Minibinder variants against a ChrR-like cupin domain-containing protein

An arginine in a loop is the most distinctive feature of this site: a long, positively charged side chain at the edge of a largely apolar patch of strands. It belongs to a ChrR-like cupin domain-containing protein from an unclassified Candidatus Rokubacteria, and the binder is a 69-residue minibinder. All structures and effects below were computed from modelled interfaces; none was measured in an experiment.

Target sequence: MTDTPPSLFVDVAGRPWQERRPGIHWKVLWEEGDRRAVLMRYAPGAAIPRHRHLGDEQIFVLEGSVTDDTGTCTRGNYARRPPGCVHAVVSPGGALVLAIMTGGTEPVETVARDARHR

Starting binder: DNYRLFAFYFKEDGKNSVFVVIYDEDKKEVVAFKTLEIPEKGIDGVTLEDFLAMSDEELLEFFKKELGV

Computed backbone of the complex, before any changes:
Amino acid sequence: MTDTPPSLFVDVAGRPWQERRPGIHWKVLWEEGDRRAVLMRYAPGAAIPRHRHLGDEQIFVLEGSVTDDTGTCTRGNYARRPPGCVHAVVSPGGALVLAIMTGGTEPVETVARDARHR
Amino acid sequence: DNYRLFAFYFKEDGKNSVFVVIYDEDKKEVVAFKTLEIPEKGIDGVTLEDFLAMSDEELLEFFKKELGV
């Protein structure tokens, strides 16, 4: 018993929503080092600009849907963003999503020094 | 119809692109999505500069046609 960590139980309703970016709020359920689990809420039309995942992200959609460059994940379904995955994400109708992630993300450099438009 | 367009412009490897999503507000579903390269001469002559100047209604009509919606 003393050699095993106990279960973590979280009162999700008791955690405050925190704004991550316009139209996107989250609750941190747990965080250890570079790993965390969050409950994310997308308002209708909310989006995350194109970014690269530095680690793994697993999501489960509790309500609504999220759409990226390659598909849509709807209620009751799961998606995985492996390290190196590059995408933008939008939730046209809004969503509630459980996400477990490692390592975070970085914005993708989208402009070469010789960009064709100003 | 009651559609809405989302468009995300980006540049990758020196090439301009757009990720578009068309959503049916009545049915609550995505009806099309695609990533398209935008050549210097444009898609059907519509350049990146043209897209950035278009109204939401013009963009929706263009991409409805382009994606066959």

The arginine is the target's Arg50. In the starting model, binder Phe10 lay against it and binder Glu12 paired with it through a salt bridge. Nearby, binder Phe6 and Phe8 covered an apolar strip around the target's Ala47, Val90 and Pro92, while Phe19 and Phe33 reached a loop containing Asp68 and Asp69. Each variant below changed the incumbent, meaning the best-ranked design up to that point.

1. The first variant carried F6D/E12H/N16R/L48M. Phe6, on the first strand, touched the target's Gly45, Val90 and Pro92, and Glu12 held its salt bridge with Arg50; Asn16 and Leu48 had no steady target contact. With these mutations, predicted affinity fell, and the incumbent stayed. Asp6 kept only Val90, His12 lost Arg50, Arg16 found nothing and Met48 just grazed Val111. A likely reason is that a charged aspartate is a poor match for an apolar pocket, though the four mutations were not separated.

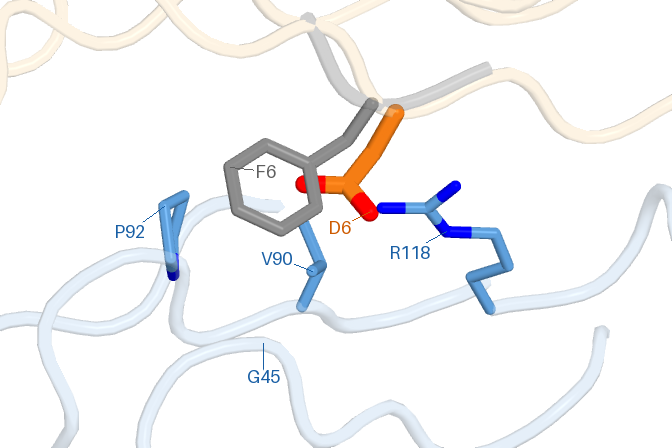
Close-up of F6D, with the old side chain in gray, the new one in orange and the target's Gly45, Val90, Pro92 and Arg118 in blue. These views use one predicted model apiece and draw its polar contacts as dashes; the discussion ignores those that don't recur across predictions.

2. V21I was made alone. Val21, on the second strand, sat against the target's Thr67 and Val90. Recognition of the target was predicted to deteriorate sharply, so the incumbent stayed. Ile21 kept both neighbors, but the binder shifted: Tyr23 lost Gly93, while the backbone of Met54 gained a hydrogen bond to Arg113. The extra bulk of isoleucine may have been enough to disturb a snug fit.

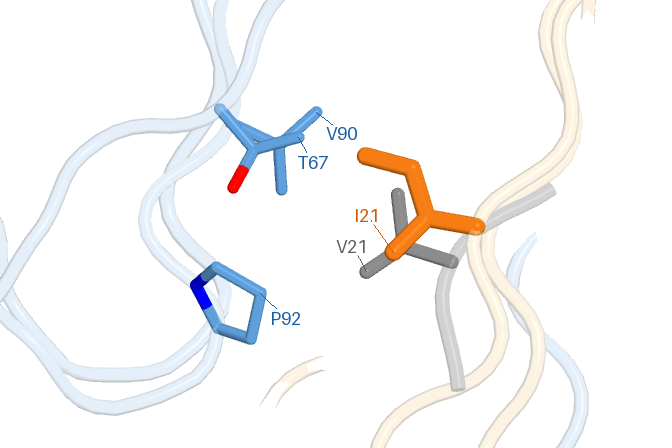
Close-up of V21I beside the target's Thr67, Val90 and Pro92.

3. F10L replaced the aromatic ring lying on the target's Arg50 with a smaller, aliphatic side chain. Predicted effect on affinity: strongly detrimental. The incumbent was kept. Leu10 still touched Arg50, although the binder's pose moved. Contact alone therefore does not account for the drop; the likely loss is the favorable interaction between an aromatic ring and a positive charge.

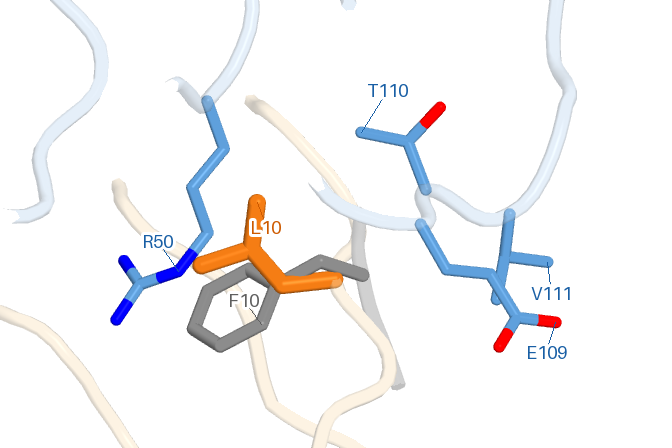
Close-up of F10L near the target's Arg50, Glu109, Thr110 and Val111.

4. F33T/L60E came next. Phe33, on the third strand, covered the target's Asp69, Thr70 and Gly71, while Leu60, on the second helix, had no steady target contact. Predicted affinity held about steady, and the incumbent was retained. Thr33 made only a slight contact with Thr67, Glu60 made none, and the pose shifted. The contacts do not explain why losing so much coverage cost so little.

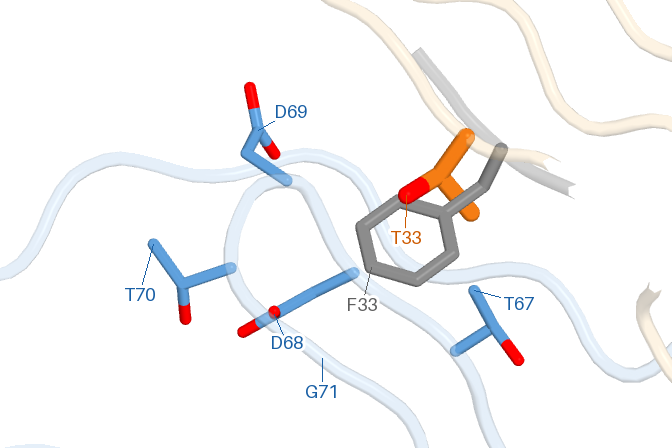
Close-up of F33T near the target's Thr67, Asp68, Asp69, Thr70 and Gly71.

5. The next variant combined F6I/E40Q. Phe6 still sat on Gly45, Val90 and Pro92 of the target; Glu40, in a loop, touched nothing there. Recognition was predicted to deteriorate greatly, leaving the incumbent in place. Ile6 kept all three contacts, and the shifted pose even gained a salt bridge from Arg4 to Asp114, with Arg4 also near the like-charged Arg116. The missing aromatic ring at position 6 is a plausible cause, but E40Q was not tested separately.

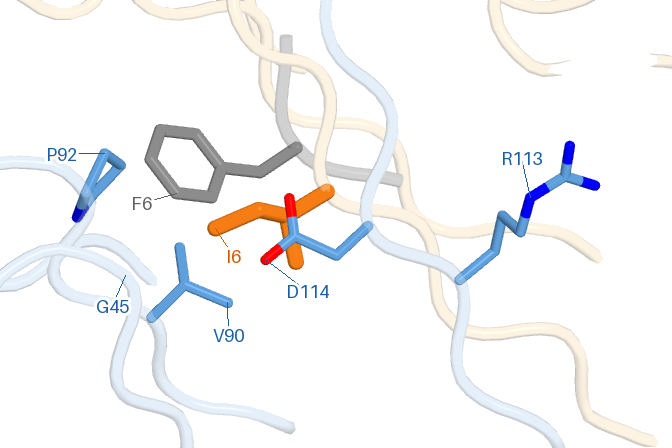
Close-up of F6I near the target's Gly45, Val90, Pro92, Arg113 and Asp114.

6. F10D/E40R placed a negative charge directly at the target's Arg50, where Phe10 had been, and a positive one at position 40, which had no target contact. Predicted effect on affinity: detrimental, so the incumbent stayed. Asp10 did form a salt bridge with Arg50, and Arg4 again reached Asp114 and Arg116 as the pose moved. With Glu12 already pairing with Arg50, a second acid may have added less than the ring had provided.

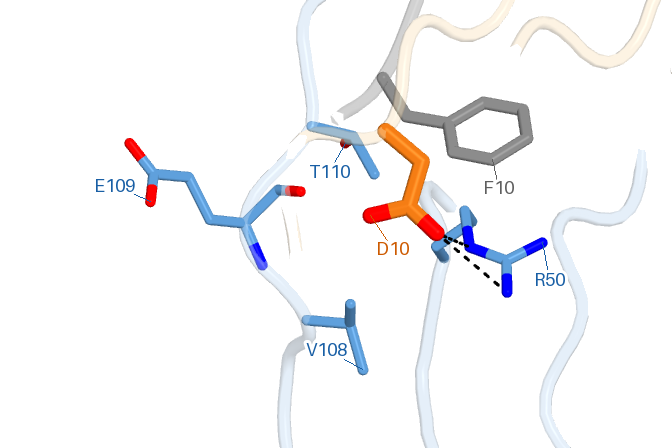
Close-up of F10D near the target's Arg50, Val108, Glu109 and Thr110.

7. F33L/L36F altered two positions on the third strand: Phe33, over the target's Asp69, Thr70 and Gly71, and Leu36, which had no steady target contact. This variant's predicted affinity rose by a large margin, and it became the new incumbent. Leu33 kept Asp69 and Thr70, and Phe36 still touched nothing on the target. Val21 lost Val90 and Tyr23 lost Gly93 as the pose shifted, so the contacts do not explain the gain, nor can it be assigned to either mutation.

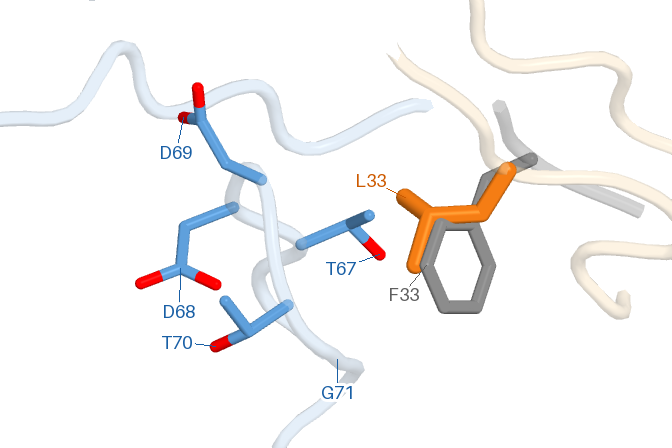
Close-up of F33L near the target's Thr67, Asp68, Asp69, Thr70 and Gly71.

8. F19R/V30H changed two strand residues of the new incumbent: Phe19, resting on the target's Asp68 and Asp69, and Val30, resting on Thr67. Recognition was predicted to deteriorate severely, and the incumbent stayed. The model gave no reliable placement for this variant, so its new contacts cannot be read. Arginine's charge is opposite to that of the two aspartates, yet any such attraction was evidently not enough to rescue the pair of mutations.

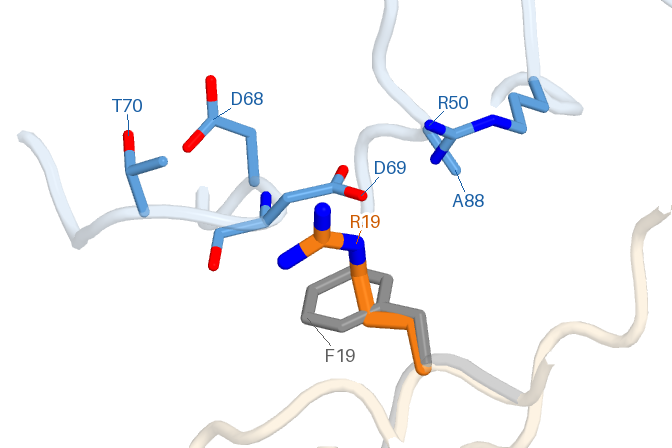
Close-up of F19R, with the variant laid onto the earlier design's pose, near the target's Arg50, Asp68, Asp69, Thr70 and Ala88.

9. F8P/E12Y/N16M/L33T reached across three strands. Phe8 lay on the target's Ala47, Ala88 and Val90, Glu12 bridged to Arg50, Leu33 covered Asp69 and Thr70, and Asn16 touched nothing. Predicted effect on affinity: severely detrimental; the incumbent was kept. No trustworthy binding pose emerged. Removing a large apolar ring and an acid together is a reasonable suspect, but the bundle cannot show which mutation mattered most.

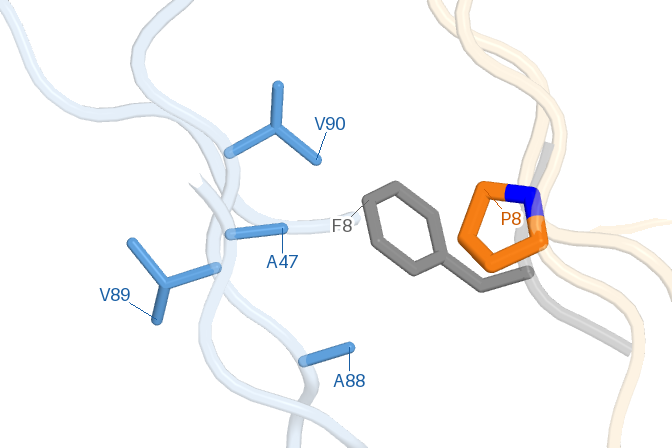
Close-up of F8P near the target's Ala47, Ala88, Val89 and Val90.

10. F6Y/F19I/L33F/L52I was another bundle. Phe6 touched the target's Gly45, Val90 and Pro92, Phe19 touched Asp68 and Asp69, Leu33 touched Asp69 and Thr70, and Leu52, on the first helix, only brushed Val111. This variant's predicted affinity fell steeply, and the incumbent remained. The model again could not settle on a pose, so there are no new contacts to interpret and no single mutation to blame.

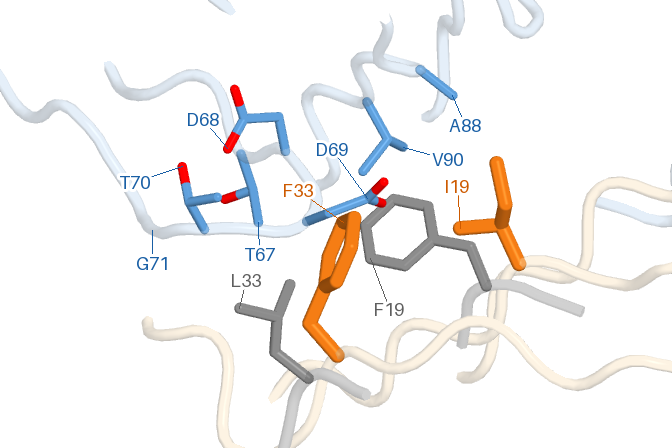
Close-up of L33F and F19I near the target's Thr67, Asp68, Asp69, Thr70, Gly71, Ala88 and Val90.

11. F8P was then made alone, removing the ring that lay on the target's Ala47, Ala88 and Val90. Recognition was predicted to deteriorate drastically, so the incumbent stayed. Pro8 had no steady target contact. The pose shifted, bringing Tyr9 onto Arg113, Val21 onto Val90 and Tyr23 onto Gly93, but these gains did not compensate. The simplest inference is that the apolar patch lost its large hydrophobic partner.

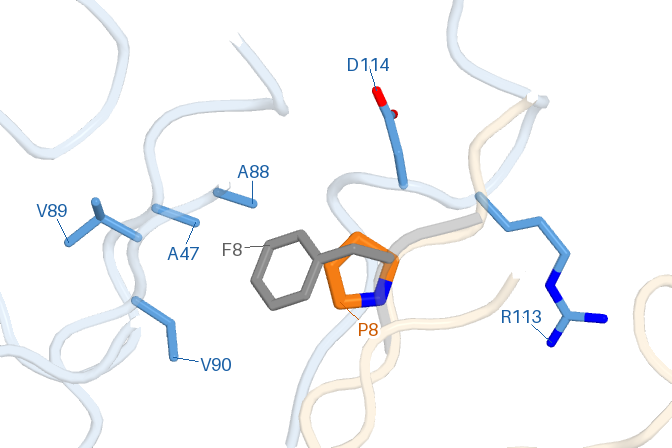
Close-up of F8P near the target's Ala47, Ala88, Val89, Val90, Arg113 and Asp114.

12. F10L was made again, now on the incumbent carrying Leu33 and Phe36. Phe10 still lay on the target's Arg50. Predicted effect on affinity: strongly detrimental, and the incumbent was kept. Leu10 touched Arg50 as before, but Glu12 lost its salt bridge there, while Tyr23 gained Gly93. As in the earlier background, an aliphatic side chain seems unable to replace an aromatic one beside this arginine.

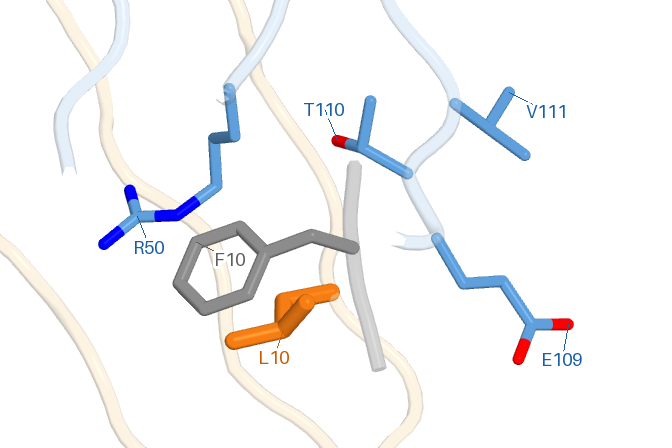
Close-up of F10L, in the later background, near the target's Arg50, Glu109, Thr110 and Val111.

13. Y9F removed a single hydroxyl group from the first strand, where Tyr9 lay against the target's Val111. The variant's predicted affinity rose, and it became the incumbent. Phe9 formed a backbone-to-backbone hydrogen bond with Val111, and Val21 regained Val90. A less polar ring probably suits a valine neighbor better.

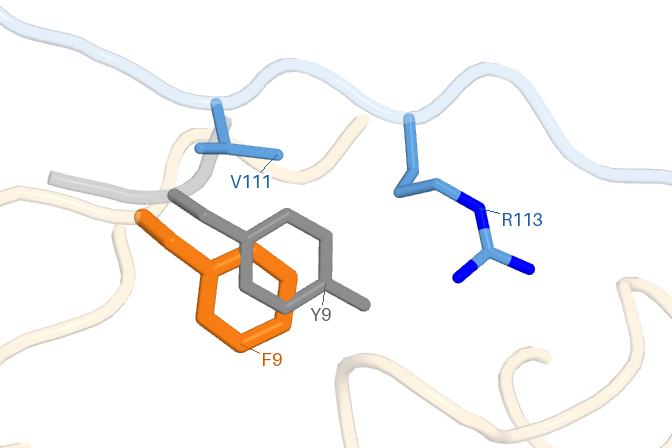
Close-up of Y9F near the target's Val111 and Arg113.

14. F6Y/E61D followed. In this incumbent Phe6 touched the target's Gly45, Val90, Pro92 and Asp114, and Glu61, on the second helix, both hydrogen-bonded to His117 and lay against it. Recognition was predicted to deteriorate, and the incumbent stayed. Tyr6 kept all four neighbors, and Asp61 kept the hydrogen bond but not the broader contact; Phe19 also lost Ala88. The added hydroxyl may sit poorly in an apolar pocket, though the shorter acid could equally be at fault.

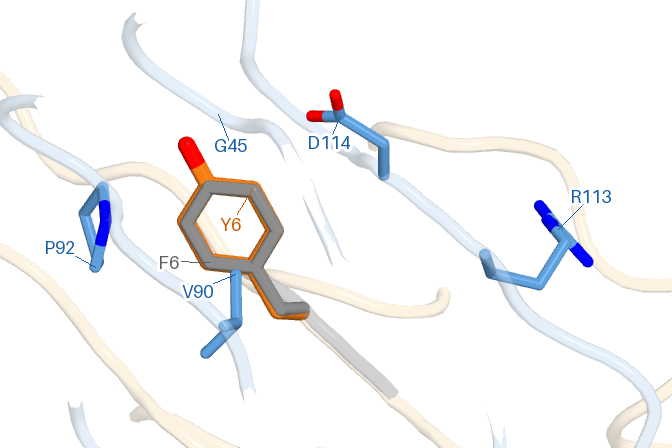
Close-up of F6Y near the target's Gly45, Val90, Pro92, Arg113 and Asp114.

15. F10Y/E49D/L52H/E57D combined four changes. Phe10 lay on the target's Arg50, Leu52 on Val111 and Glu57 on His117, while Glu49 touched nothing. Predicted effect on affinity: beneficial, and this variant became the incumbent. Tyr10 stayed on Arg50 and His52 on Val111; Asp57 added a hydrogen bond to His117, and the backbone of Phe51 gained one to Arg113. The new polar contacts may have helped, but the gain belongs to the set.

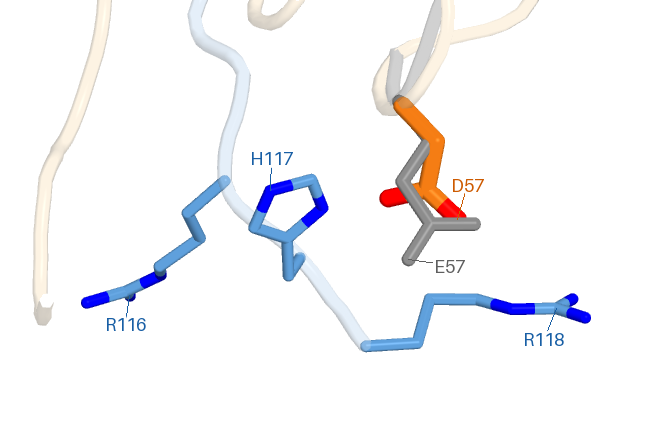
Close-up of E57D near the target's Arg116, His117 and Arg118.

16. E25M/D56L removed two acids. Loop residue Glu25 formed a salt bridge with the target's Arg116, and helix residue Asp56 formed one with Arg113 while touching Ala115. The variant's predicted affinity fell heavily, leaving the incumbent in place. Met25 had no steady target contact; Leu56 still touched Arg113 and Ala115, but without a charge. Asp57 also lost His117, and Leu60 lost Arg116. Losing two charge pairs with arginines is the likely cause.

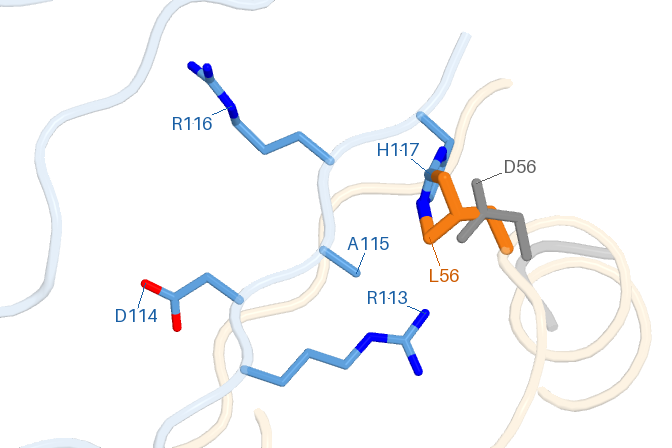
Close-up of D56L near the target's Arg113, Asp114, Ala115, Arg116 and His117.

17. F51N was a single mutation on the first helix, where Phe51 met the target only through a backbone hydrogen bond to Arg113. Recognition was predicted to deteriorate greatly, and the incumbent stayed. Asn51 rested on Arg113 but lost that hydrogen bond, and His52 lost Val111. Since the phenylalanine ring had no listed target contact, it may instead support the binder's own packing, which a polar asparagine would do less well.

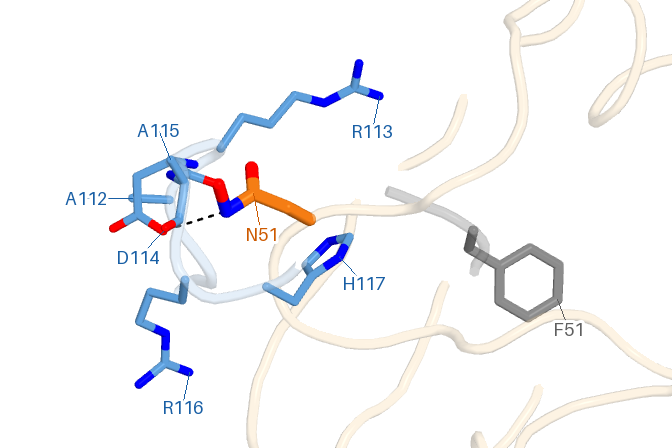
Close-up of F51N, with the old binder laid onto the new pose, near the target's Ala112, Arg113, Asp114, Ala115, Arg116 and His117.

18. E25Y/L59R changed Glu25, paired with the target's Arg116, and Leu59, resting on Arg113 from the second helix. Predicted effect on affinity: strongly detrimental, so the incumbent remained. Neither new residue held a steady target contact, and in the shifted pose Arg4 lost both Asp114 and Arg116. Replacing an acid and adding a positive charge near a cluster of arginines probably worked against binding in the model.

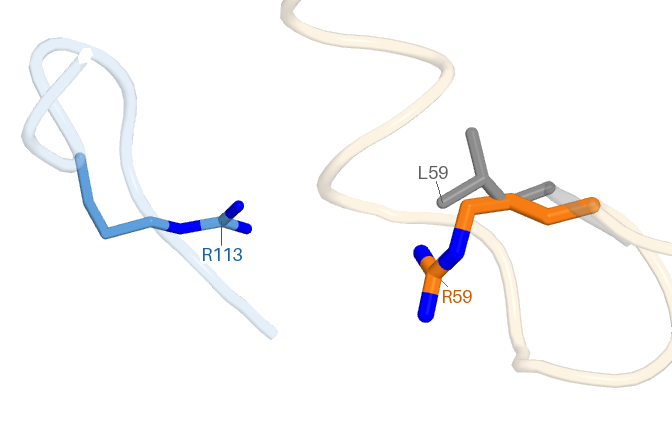
Close-up of L59R near the target's Arg113.

19. F9W/Y10M changed neighbors on the first strand: Phe9, bonded through its backbone to the target's Val111 and lying against it, and Tyr10, on Arg50. The variant's predicted affinity dropped sharply, and the incumbent stayed. Trp9 kept the backbone bond but not the side-chain contact, and Met10 still touched Arg50. Val21, His52 and Leu60 lost Val90, Val111 and Arg116. Too large a ring at position 9 and no ring at position 10 are both plausible causes.

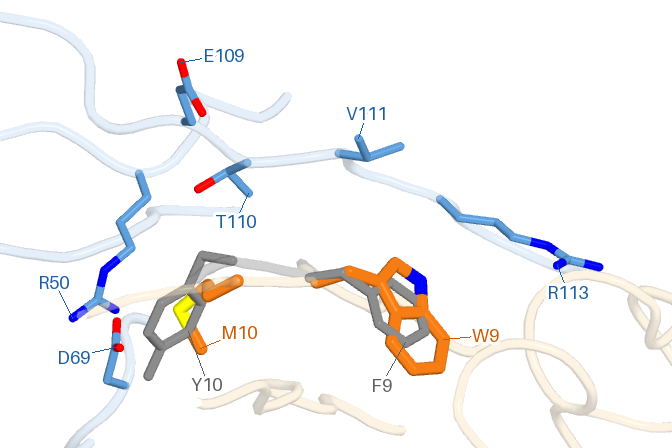
Close-up of F9W and Y10M near the target's Arg50, Asp69, Glu109, Thr110, Val111 and Arg113.

The overall best was therefore the variant from paragraph 15, which carried F33L/L36F, Y9F and F10Y/E49D/L52H/E57D relative to the start. Its predicted affinity was far better than the starting design's, and its modelled interface was confident.

Final binder: DNYRLFAFFYKEDGKNSVFVVIYDEDKKEVVALKTFEIPEKGIDGVTLDDFHAMSDDELLEFFKKELGV

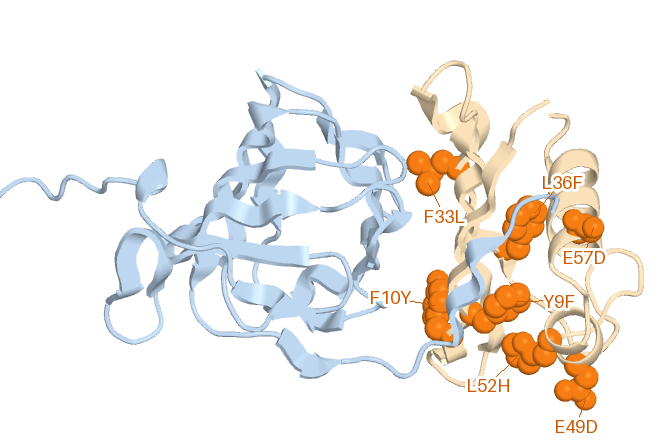
The whole final complex, with the target in pale blue, the binder in pale orange and the side chains that differ from the start as orange spheres.

What this target wants from a binder, as far as the predictions go, begins at Arg50. They favor an aromatic residue at binder position 10: phenylalanine and tyrosine both appeared in incumbents, while leucine failed twice on its own. Glu12 adds a salt bridge, and both variants that replaced it fared worse, though always alongside other changes.

The apolar strip favors phenylalanine at positions 6 and 8. The evidence is clear for proline's failure at 8, but less so at 6, where every replacement came with other mutations. Position 9 favors phenylalanine over tyrosine beside Val111, and position 21 favors valine over isoleucine. Leucine at 33 belongs to the best design, but its own contribution remains unresolved.

Around Arg113, Arg116 and His117, the predictions favor acids at positions 25, 56, 57 and 61, with leucine at 59. Phe51 also appears worth keeping, even though its ring does not touch the target. What to avoid is charge in the apolar strip, added positive charge near the arginines, and the assumption that a preserved contact means preserved affinity: several variants kept their contacts and were still predicted to bind less well.